User: The target is a putative restriction endonuclease domain-containing protein from Selenomonadaceae.

Target sequence: MDILCHKGRFWNEVVVMAGAVGREAEKERFELIDGKVVLMSPRPRINHARISGAIYFAFARYLQGKRCEPFCDGVDVYLDEKNHFIPDVMIVCNPDQVKETHIEGAPALVVEVLSVSTQFRDRGVKMHAYAAAGVQEYWLVNPNDKSIEVYLNHEGTFVLDNIYNWFTEEQRQENDAAPVEQKLAAELLPREIPVSLYDDFRIPLADIFARI

Starting minibinder sequence: SRLEHFLQALNMQLKVLVHKHGDDPRVREQYRKSTEFLERWEREGGGSEAIQHEARERAYEAVALWREFLARAR

Predicted starting complex, target first:
Amino acid sequence: MDILCHKGRFWNEVVVMAGAVGREAEKERFELIDGKVVLMSPRPRINHARISGAIYFAFARYLQGKRCEPFCDGVDVYLDEKNHFIPDVMIVCNPDQVKETHIEGAPALVVEVLSVSTQFRDRGVKMHAYAAAGVQEYWLVNPNDKSIEVYLNHEGTFVLDNIYNWFTEEQRQENDAAPVEQKLAAELLPREIPVSLYDDFRIPLADIFARI
Amino acid sequence: SRLEHFLQALNMQLKVLVHKHGDDPRVREQYRKSTEFLERWEREGGGSEAIQHEARERAYEAVALWREFLARAR
């Protein structure tokens, strides 16, 4: 029944009922995904927060004084009338897109940190919407694998460019001792992940994953 | 274990190869075999010598293919 979606009164009542436990429901965030309201819940796990915070810090440190600006969790992105998302981290390179209450249009780079509750959408409908809107680079961060999938936009479709896996020094030493036919090449054991927006923009994987 | 980490990293790189060179049937086949083997490892664990032996054979085949495409990517 779409009649309920066209009335702000219904939305307010849904928020109040969802927050019957307390007043937190009045501040609950949602996403609009292909015109459908999706509530943001539950609270992220600690490791999710560690990763997104570390990525934001690395972006902010590098981008200080540059045209592109990073944003952490909680900032609305309006890709179009049907798609309003809240990515975990993003980089916006056109200041005209930064509005008082939201980002208008596609960020240059978006980061989503996967969780059991979100991964299907992050790999499906949201990924397609980001690509169609013109996001240039999309990161899917997997806390369990300690990996980052990097997708680059090719004419409105994301194509997987690489996967960056973090390995401890012990794991690297074990690889060094492996038989040559089972030894991972240096390209599979990077210590840093490049950010394509700038030639020298690289982030140590340890900064993202060492605490988890 | 080291072998498990190796196989997981290799599977991820085979996924990259499928996106870049998926028209080559050898690439699709190796990714499928790798994925199916990791699913079996998840169900059964890696404790038997038989599964350890098969894991090394899978790694050898996939690495050889992956190295071929790594040389092209320069």
């Amino acid at each position: 029944m779409d009649i309920l979606c066209h009335k702000g009164r219904f939305w307010n009542e849904v928020v109040v009922m969802a927050g019957a436990v307390g007043r937190e429901a009045e501040k609950e965030r949602f996403e609009l995904i292909d015109g459908k309201v999706v509530l943001m819940s539950p609270r992220p796990r600690i490791n999710h927060a560690r990763i997104s915070g570390a990525i934001y810090f690395a972006f902010a440190r590098y981008l200080q004084g540059k045209r592109c600006e990073p944003f952490c969790d909680g900032v609305d992105v309006y890709l179009d009338e049907k798609n309003h998302f809240i990515p975990d981290v993003m980089i916006v390179c056109n200041p005209d897109q930064v509005k008082e209450t939201h980002i208008e249009g596609a960020p240059a780079l978006v980061v989503e940190v996967l969780s059991v509750s979100t991964q299907f959408r992050d790999r499906g409908v949201k990924m397609h919407a980001y690509a169609a809107a013109g996001v240039q680079e999309y990161w899917l961060v997997n806390p369990n694998d300690k990996s980052i999938e990097v997708y680059l936009n090719h004419e409105g479709t994301f194509v997987l460019d690489n996967i960056y896996n973090w390995f401890t020094e012990e794991q690297r030493q074990e690889n060094d001792a492996a038989p040559v036919e089972q030894k991972l090449a240096a390209e599979l054991l990077p210590r840093e992940i490049p950010v394509s927006l700038y030639d020298d923009f690289r982030i140590p994987l340890a900064d993202i994953f060492a605490r988890i | 274990s080291r072998l498990e980490h190796f196989l997981q990293a290799l599977n991820m790189q085979l996924k990259v190869l499928v996106h870049k060179h998926g028209d080559d049937p050898r690439v699709r086949e190796q990714y499928r075999k790798s994925t199916e083997f990791l699913e079996r490892w998840e169900r059964e664990g890696g404790g038997s010598e038989a599964i350890q032996h098969e894991a090394r054979e899978r790694a050898y085949e996939a690495v050889a293919l992956w190295r071929e495409f790594l040389a092209r990517a320069r």

Where does the binder sit?

Reply: Its first helix lies across target strands that include L160 to W166, and its third helix meets the mostly looped stretch from V180 to L188. All substitutions are in the binder, and every residue numbered above 100 is the target's. The structures and binding outcomes are computational estimates, with no measurement behind them.

User: What happens in trial 1, with R to T at position 2 and V to L at position 16?

Reply: Predicted affinity is higher, and this becomes the running best. R2 rests against target E174, whereas T2 hydrogen-bonds to it and touches Q171. L16 keeps valine's contacts with L160 and N162 but leaves I163. Nearby, binder H5 gains a hydrogen bond to the W166 backbone, while Q13 loses one to N162. Either substitution could be responsible.

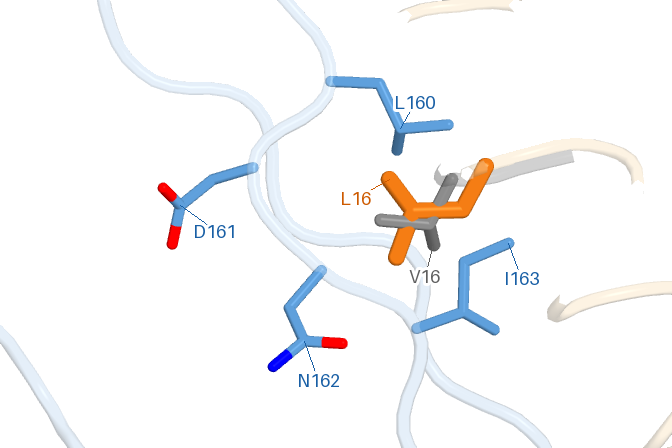
V to L at position 16 is shown near L160, N162 and I163, with the old side chain gray, the new one orange and target residues blue. Dashes in these pictures mark polar contacts in a single prediction; the text follows the consensus of the predictions, so the two can differ.

User: And Q to V at position 13 with K to S at position 15?

Reply: The predicted loss is large. In the running best, Q13 hydrogen-bonds to the target's I163 backbone and K15 forms a salt bridge with E149. Valine's side chain cannot hydrogen-bond and serine has no charge, which may matter, but the variant cannot be placed reliably enough to tell.

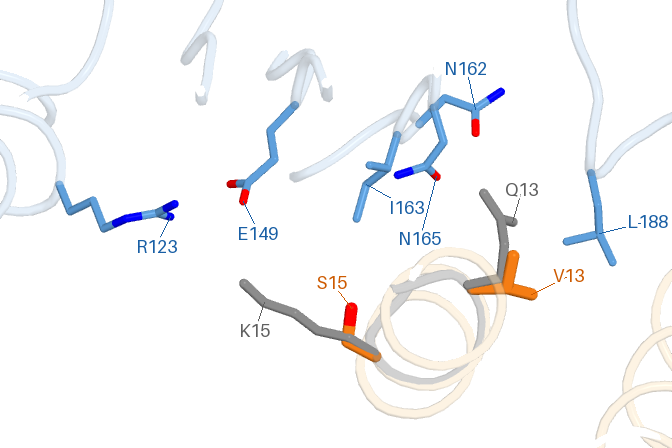
Q to V at position 13 and K to S at position 15 are laid onto the earlier pose, near target E149 and I163.

User: What about A to I at position 9 with L to E at position 16?

Reply: Computed binding goes down, and the binder sits differently. Position 9 trades target N165 and F167 for E187 and L188, while position 16 trades L160 and N162 for E181. Extra bulk at 9 or a charge beside nonpolar L160 could disfavor the earlier arrangement.

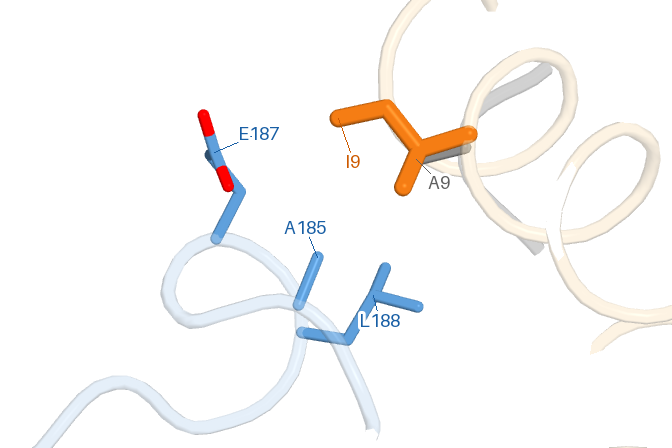
A to I at position 9 appears near target E187 and L188, with the old binder laid onto the new pose.

User: Trial 4 has H to I at position 5 and H to K at position 19. How does it fare?

Reply: Predicted affinity is far lower. H5 bonds to the target's W166 backbone and lies against F167 and Q171, while H19 touches L160. Isoleucine cannot make that bond, and lysine brings charge toward a leucine. Without a dependable model of this complex, both explanations are tentative.

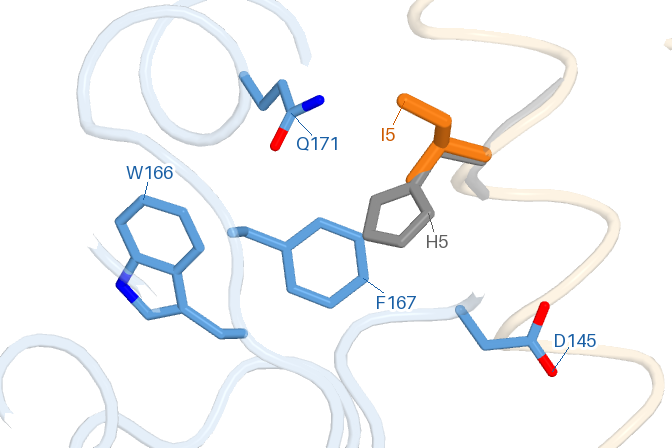
H to I at position 5 is shown with target W166, F167 and Q171.

User: What does M to K at position 12 do?

Reply: Computed binding is essentially unchanged. Methionine lies against target D145, S147 and I163. Lysine keeps the I163 contact and forms salt bridges with D145 and E149, but approaches positively charged R123. Repulsion and the cost of shedding water may cancel the attraction.

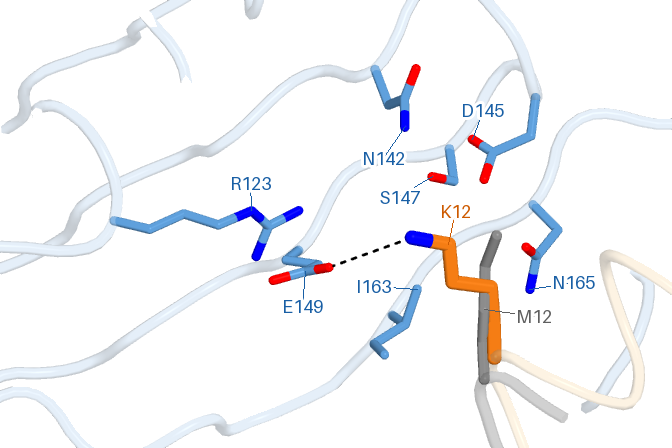
M to K at position 12 is shown among target R123, D145, E149 and I163.

User: And A to Q at position 9 with M to N at position 12?

Reply: The predicted effect is strongly negative, and no trustworthy placement emerges. A9 sits against target N165 and F167, where glutamine may not fit, and asparagine offers I163 less nonpolar surface than methionine. This trial alone cannot separate them.

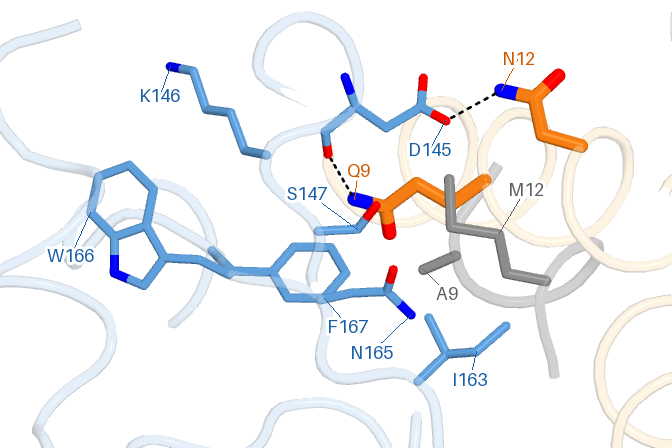
A to Q at position 9 and M to N at position 12 appear near target D145, I163, N165 and F167.

User: What about M to N at position 12 by itself?

Reply: It gives a large predicted gain and is carried forward. N12 still touches target I163 and now hydrogen-bonds to D145 and N165, suggesting that a short, neutral amide matches this polar patch. Binder F6, Q8 and K15 also pick up contacts with Q171, D145 and I163, respectively. The previous trial's loss therefore points to Q9, at least alongside N12.

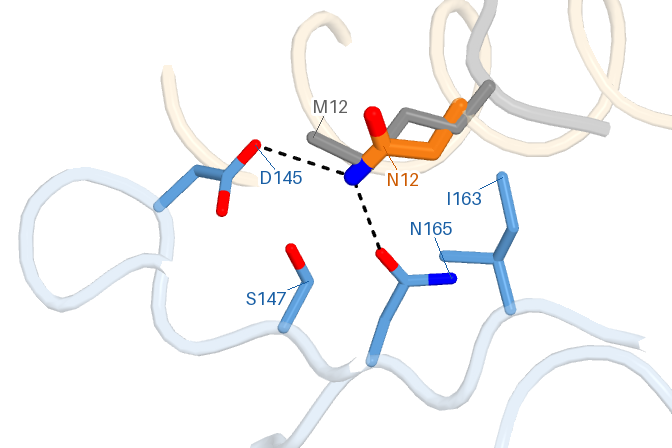
M to N at position 12 is shown with target D145, I163 and N165.

User: Trial 8 pairs A to T at position 9 with L to W at position 70. What follows?

Reply: Predicted affinity is lower, so neither is kept. T9 meets target N165 and F167 just as alanine does, and W70 leans on E187, which leucine only grazes. However, the binder shifts and F6 loses Q171. Either larger side chain might cause that displacement.

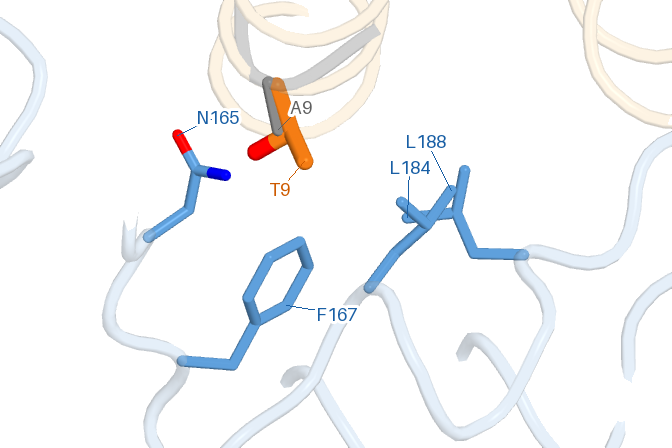
A to T at position 9 is shown beside target N165 and F167.

User: How about A to M at position 59 with W to I at position 66?

Reply: Computed binding goes up, and both join the running best. A59 has no consistent partner, but methionine reaches target Q182. I66 only brushes L188, where tryptophan makes fuller contact. Binder H5 gains hydrogen bonds to Q171 and the D145 backbone, while Q13 and R67 lose theirs to the I163 and V180 backbones. Methionine's reach is a plausible benefit, though it is not isolated.

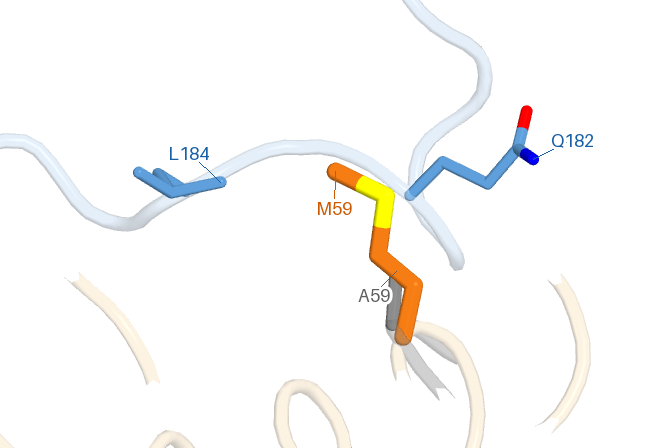
A to M at position 59 is shown near target Q182 and L184.

User: And T to N at position 2 with V to Y at position 63?

Reply: The predicted effect is about neutral, so the running best stands. N2 hydrogen-bonds to target Q171 and E174, which T2 here simply touches. Y63 exchanges valine's contacts with E181 and Q182 for bonds to the K183 and A185 backbones. Possibly offsetting this, H5 loses its bonds to D145 and Q171, and M59 leaves Q182.

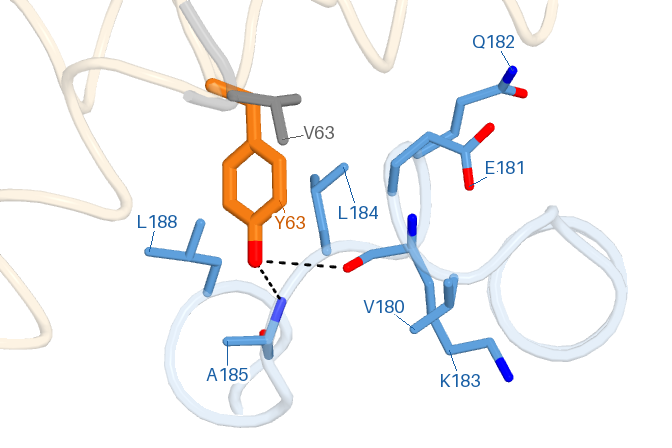
V to Y at position 63 appears beside target V180 through A185, and L188.

User: What comes of K to Y at position 15?

Reply: Predicted affinity holds roughly steady. Tyrosine gives up the salt bridge to target E149 and the I163 contact, but settles against L160 and removes a positive charge near R123. These changes seem to balance, so the salt bridge looks replaceable.

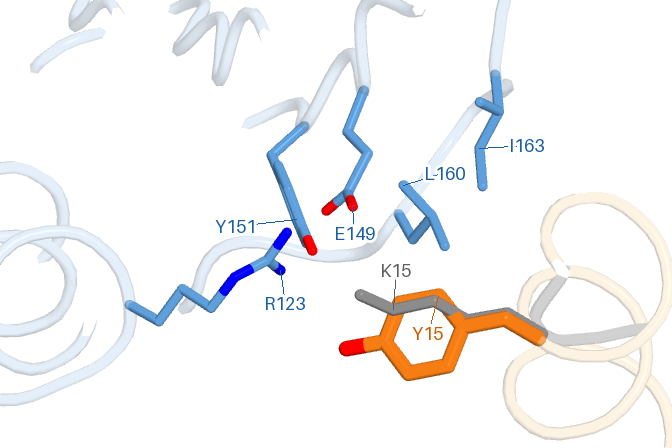
K to Y at position 15 is shown with target R123, E149 and L160.

User: Trial 12 has A to V at position 9 and V to N at position 63. What is the outcome?

Reply: There is no clear predicted gain or loss. V9 keeps target N165 and F167 and adds L184 and L188. N63 replaces valine's packing with a bond to the E181 backbone, while H5 loses its bonds to D145 and Q171. Position 9 can thus accept something larger than alanine, at least in this pairing.

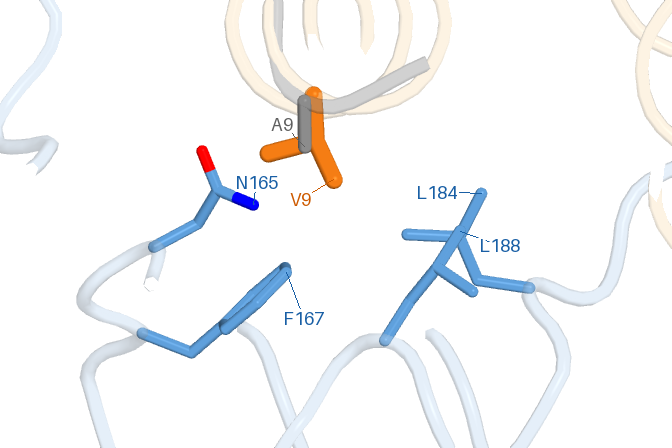
A to V at position 9 is shown among target N165, F167, L184 and L188.

User: And Q to N at position 8 with V to T at position 63?

Reply: Computed binding stays about level. Either amide at position 8 touches target D145, while T63 only skims the loop where valine meets E181 and Q182. Binder Q13 regains its I163 backbone bond as H5 loses those to D145 and Q171, perhaps an even exchange.

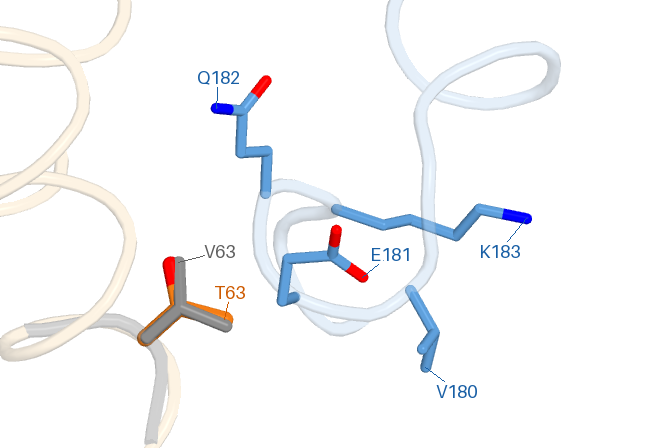
V to T at position 63 is shown beside target V180 through K183.

User: What about N to Q at position 12 with V to Q at position 63?

Reply: Computed binding goes down sharply. Q12 still bonds to target D145, but takes S147 as a partner in place of N165. H5 loses its W166 bond, Q8 leaves D145 and K15 leaves I163. Q63 bonds to the K183 and A185 backbones, much as the tolerated tyrosine does, so the longer amide at 12 is the likelier cause, though this is an inference.

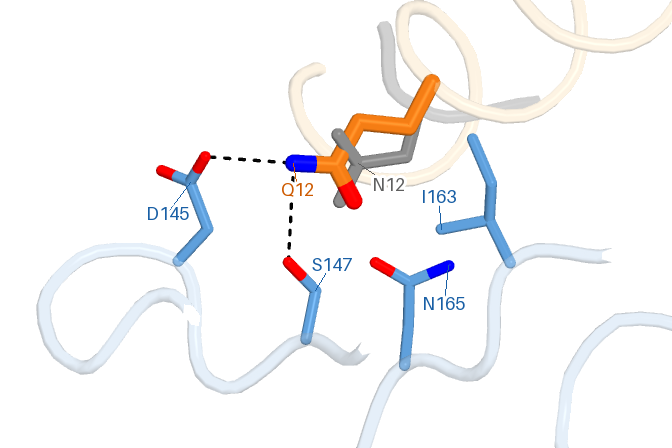
N to Q at position 12 is shown with target D145, S147, I163 and N165.

User: How do K to M at position 15 and R to Q at position 56 fare?

Reply: Predicted affinity is much the same. M15 rests against target E149 without lysine's salt bridge or its like charge near R123. Q56 hydrogen-bonds to Q182, which arginine hardly reaches, but H5 loses its bonds to D145 and Q171. Neither substitution is kept.

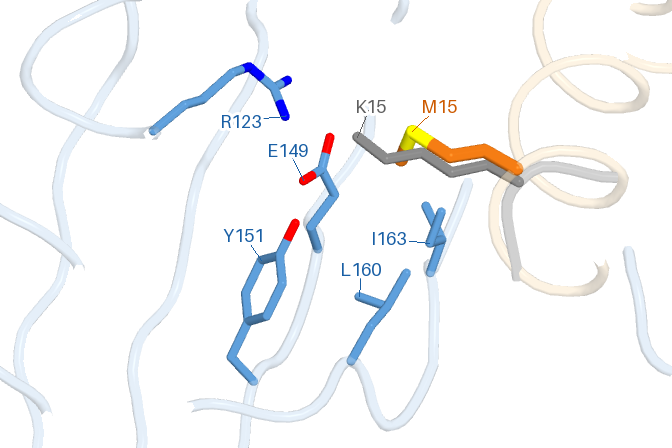
K to M at position 15 is shown near target R123, E149 and I163.

User: And A to K at position 64?

Reply: The predicted effect is negligible. Neither side chain makes lasting contact with the target, which probably explains the result, although neighboring V63 loses touch with E181.

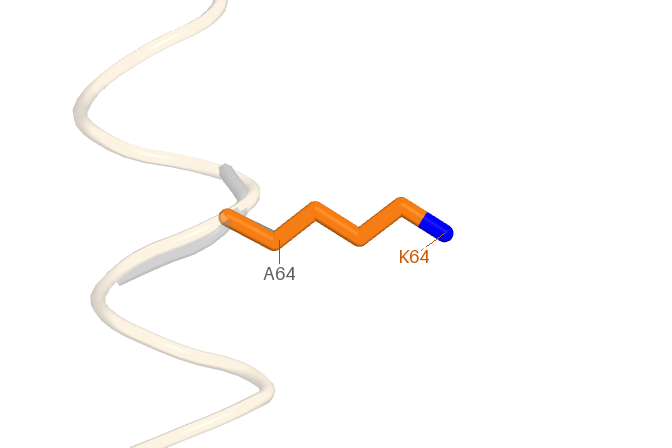
A to K at position 64 is shown, with no target residue close enough to draw.

User: Which design is best overall?

Reply: The design from trial 9, whose predicted affinity is far higher than the start's. It carries T2, N12, L16, M59 and I66, and its interface is modelled with confidence.

Final sequence: STLEHFLQALNNQLKLLVHKHGDDPRVREQYRKSTEFLERWEREGGGSEAIQHEARERMYEAVALIREFLARAR

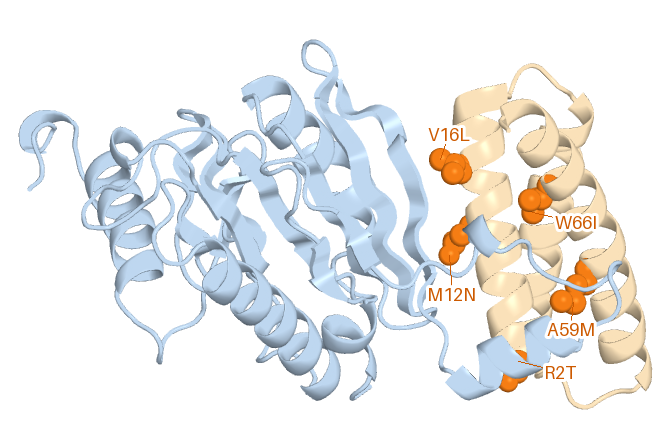
The whole final complex is shown with the target pale blue, the binder pale orange and side chains that differ from the start as orange spheres.

User: What does this target want from a binder?

Reply: The predictions favor a closely fitted first helix. The clearest preference is asparagine at 12, bridging target D145 and N165. Methionine and lysine do much less well there, and glutamine probably does too. Around it, they favor histidine at 5 for backbone hydrogen bonding, a small nonpolar residue at 9 against F167, and hydrophobic F6 and L10 against L184. T2 with L16, and M59 with I66, are supported only as pairs.

Position 15 accepts lysine, tyrosine or methionine, and 63 tolerates several side chains, but new hydrogen bonds from the third helix to the target loop bring no clear predicted gain. The predictions argue most directly against glutamine at 9. Isoleucine or threonine there, glutamate at 16, and replacing H5 or Q13 with a nonpolar residue also look best avoided, although each of those predicted losses involves a second substitution.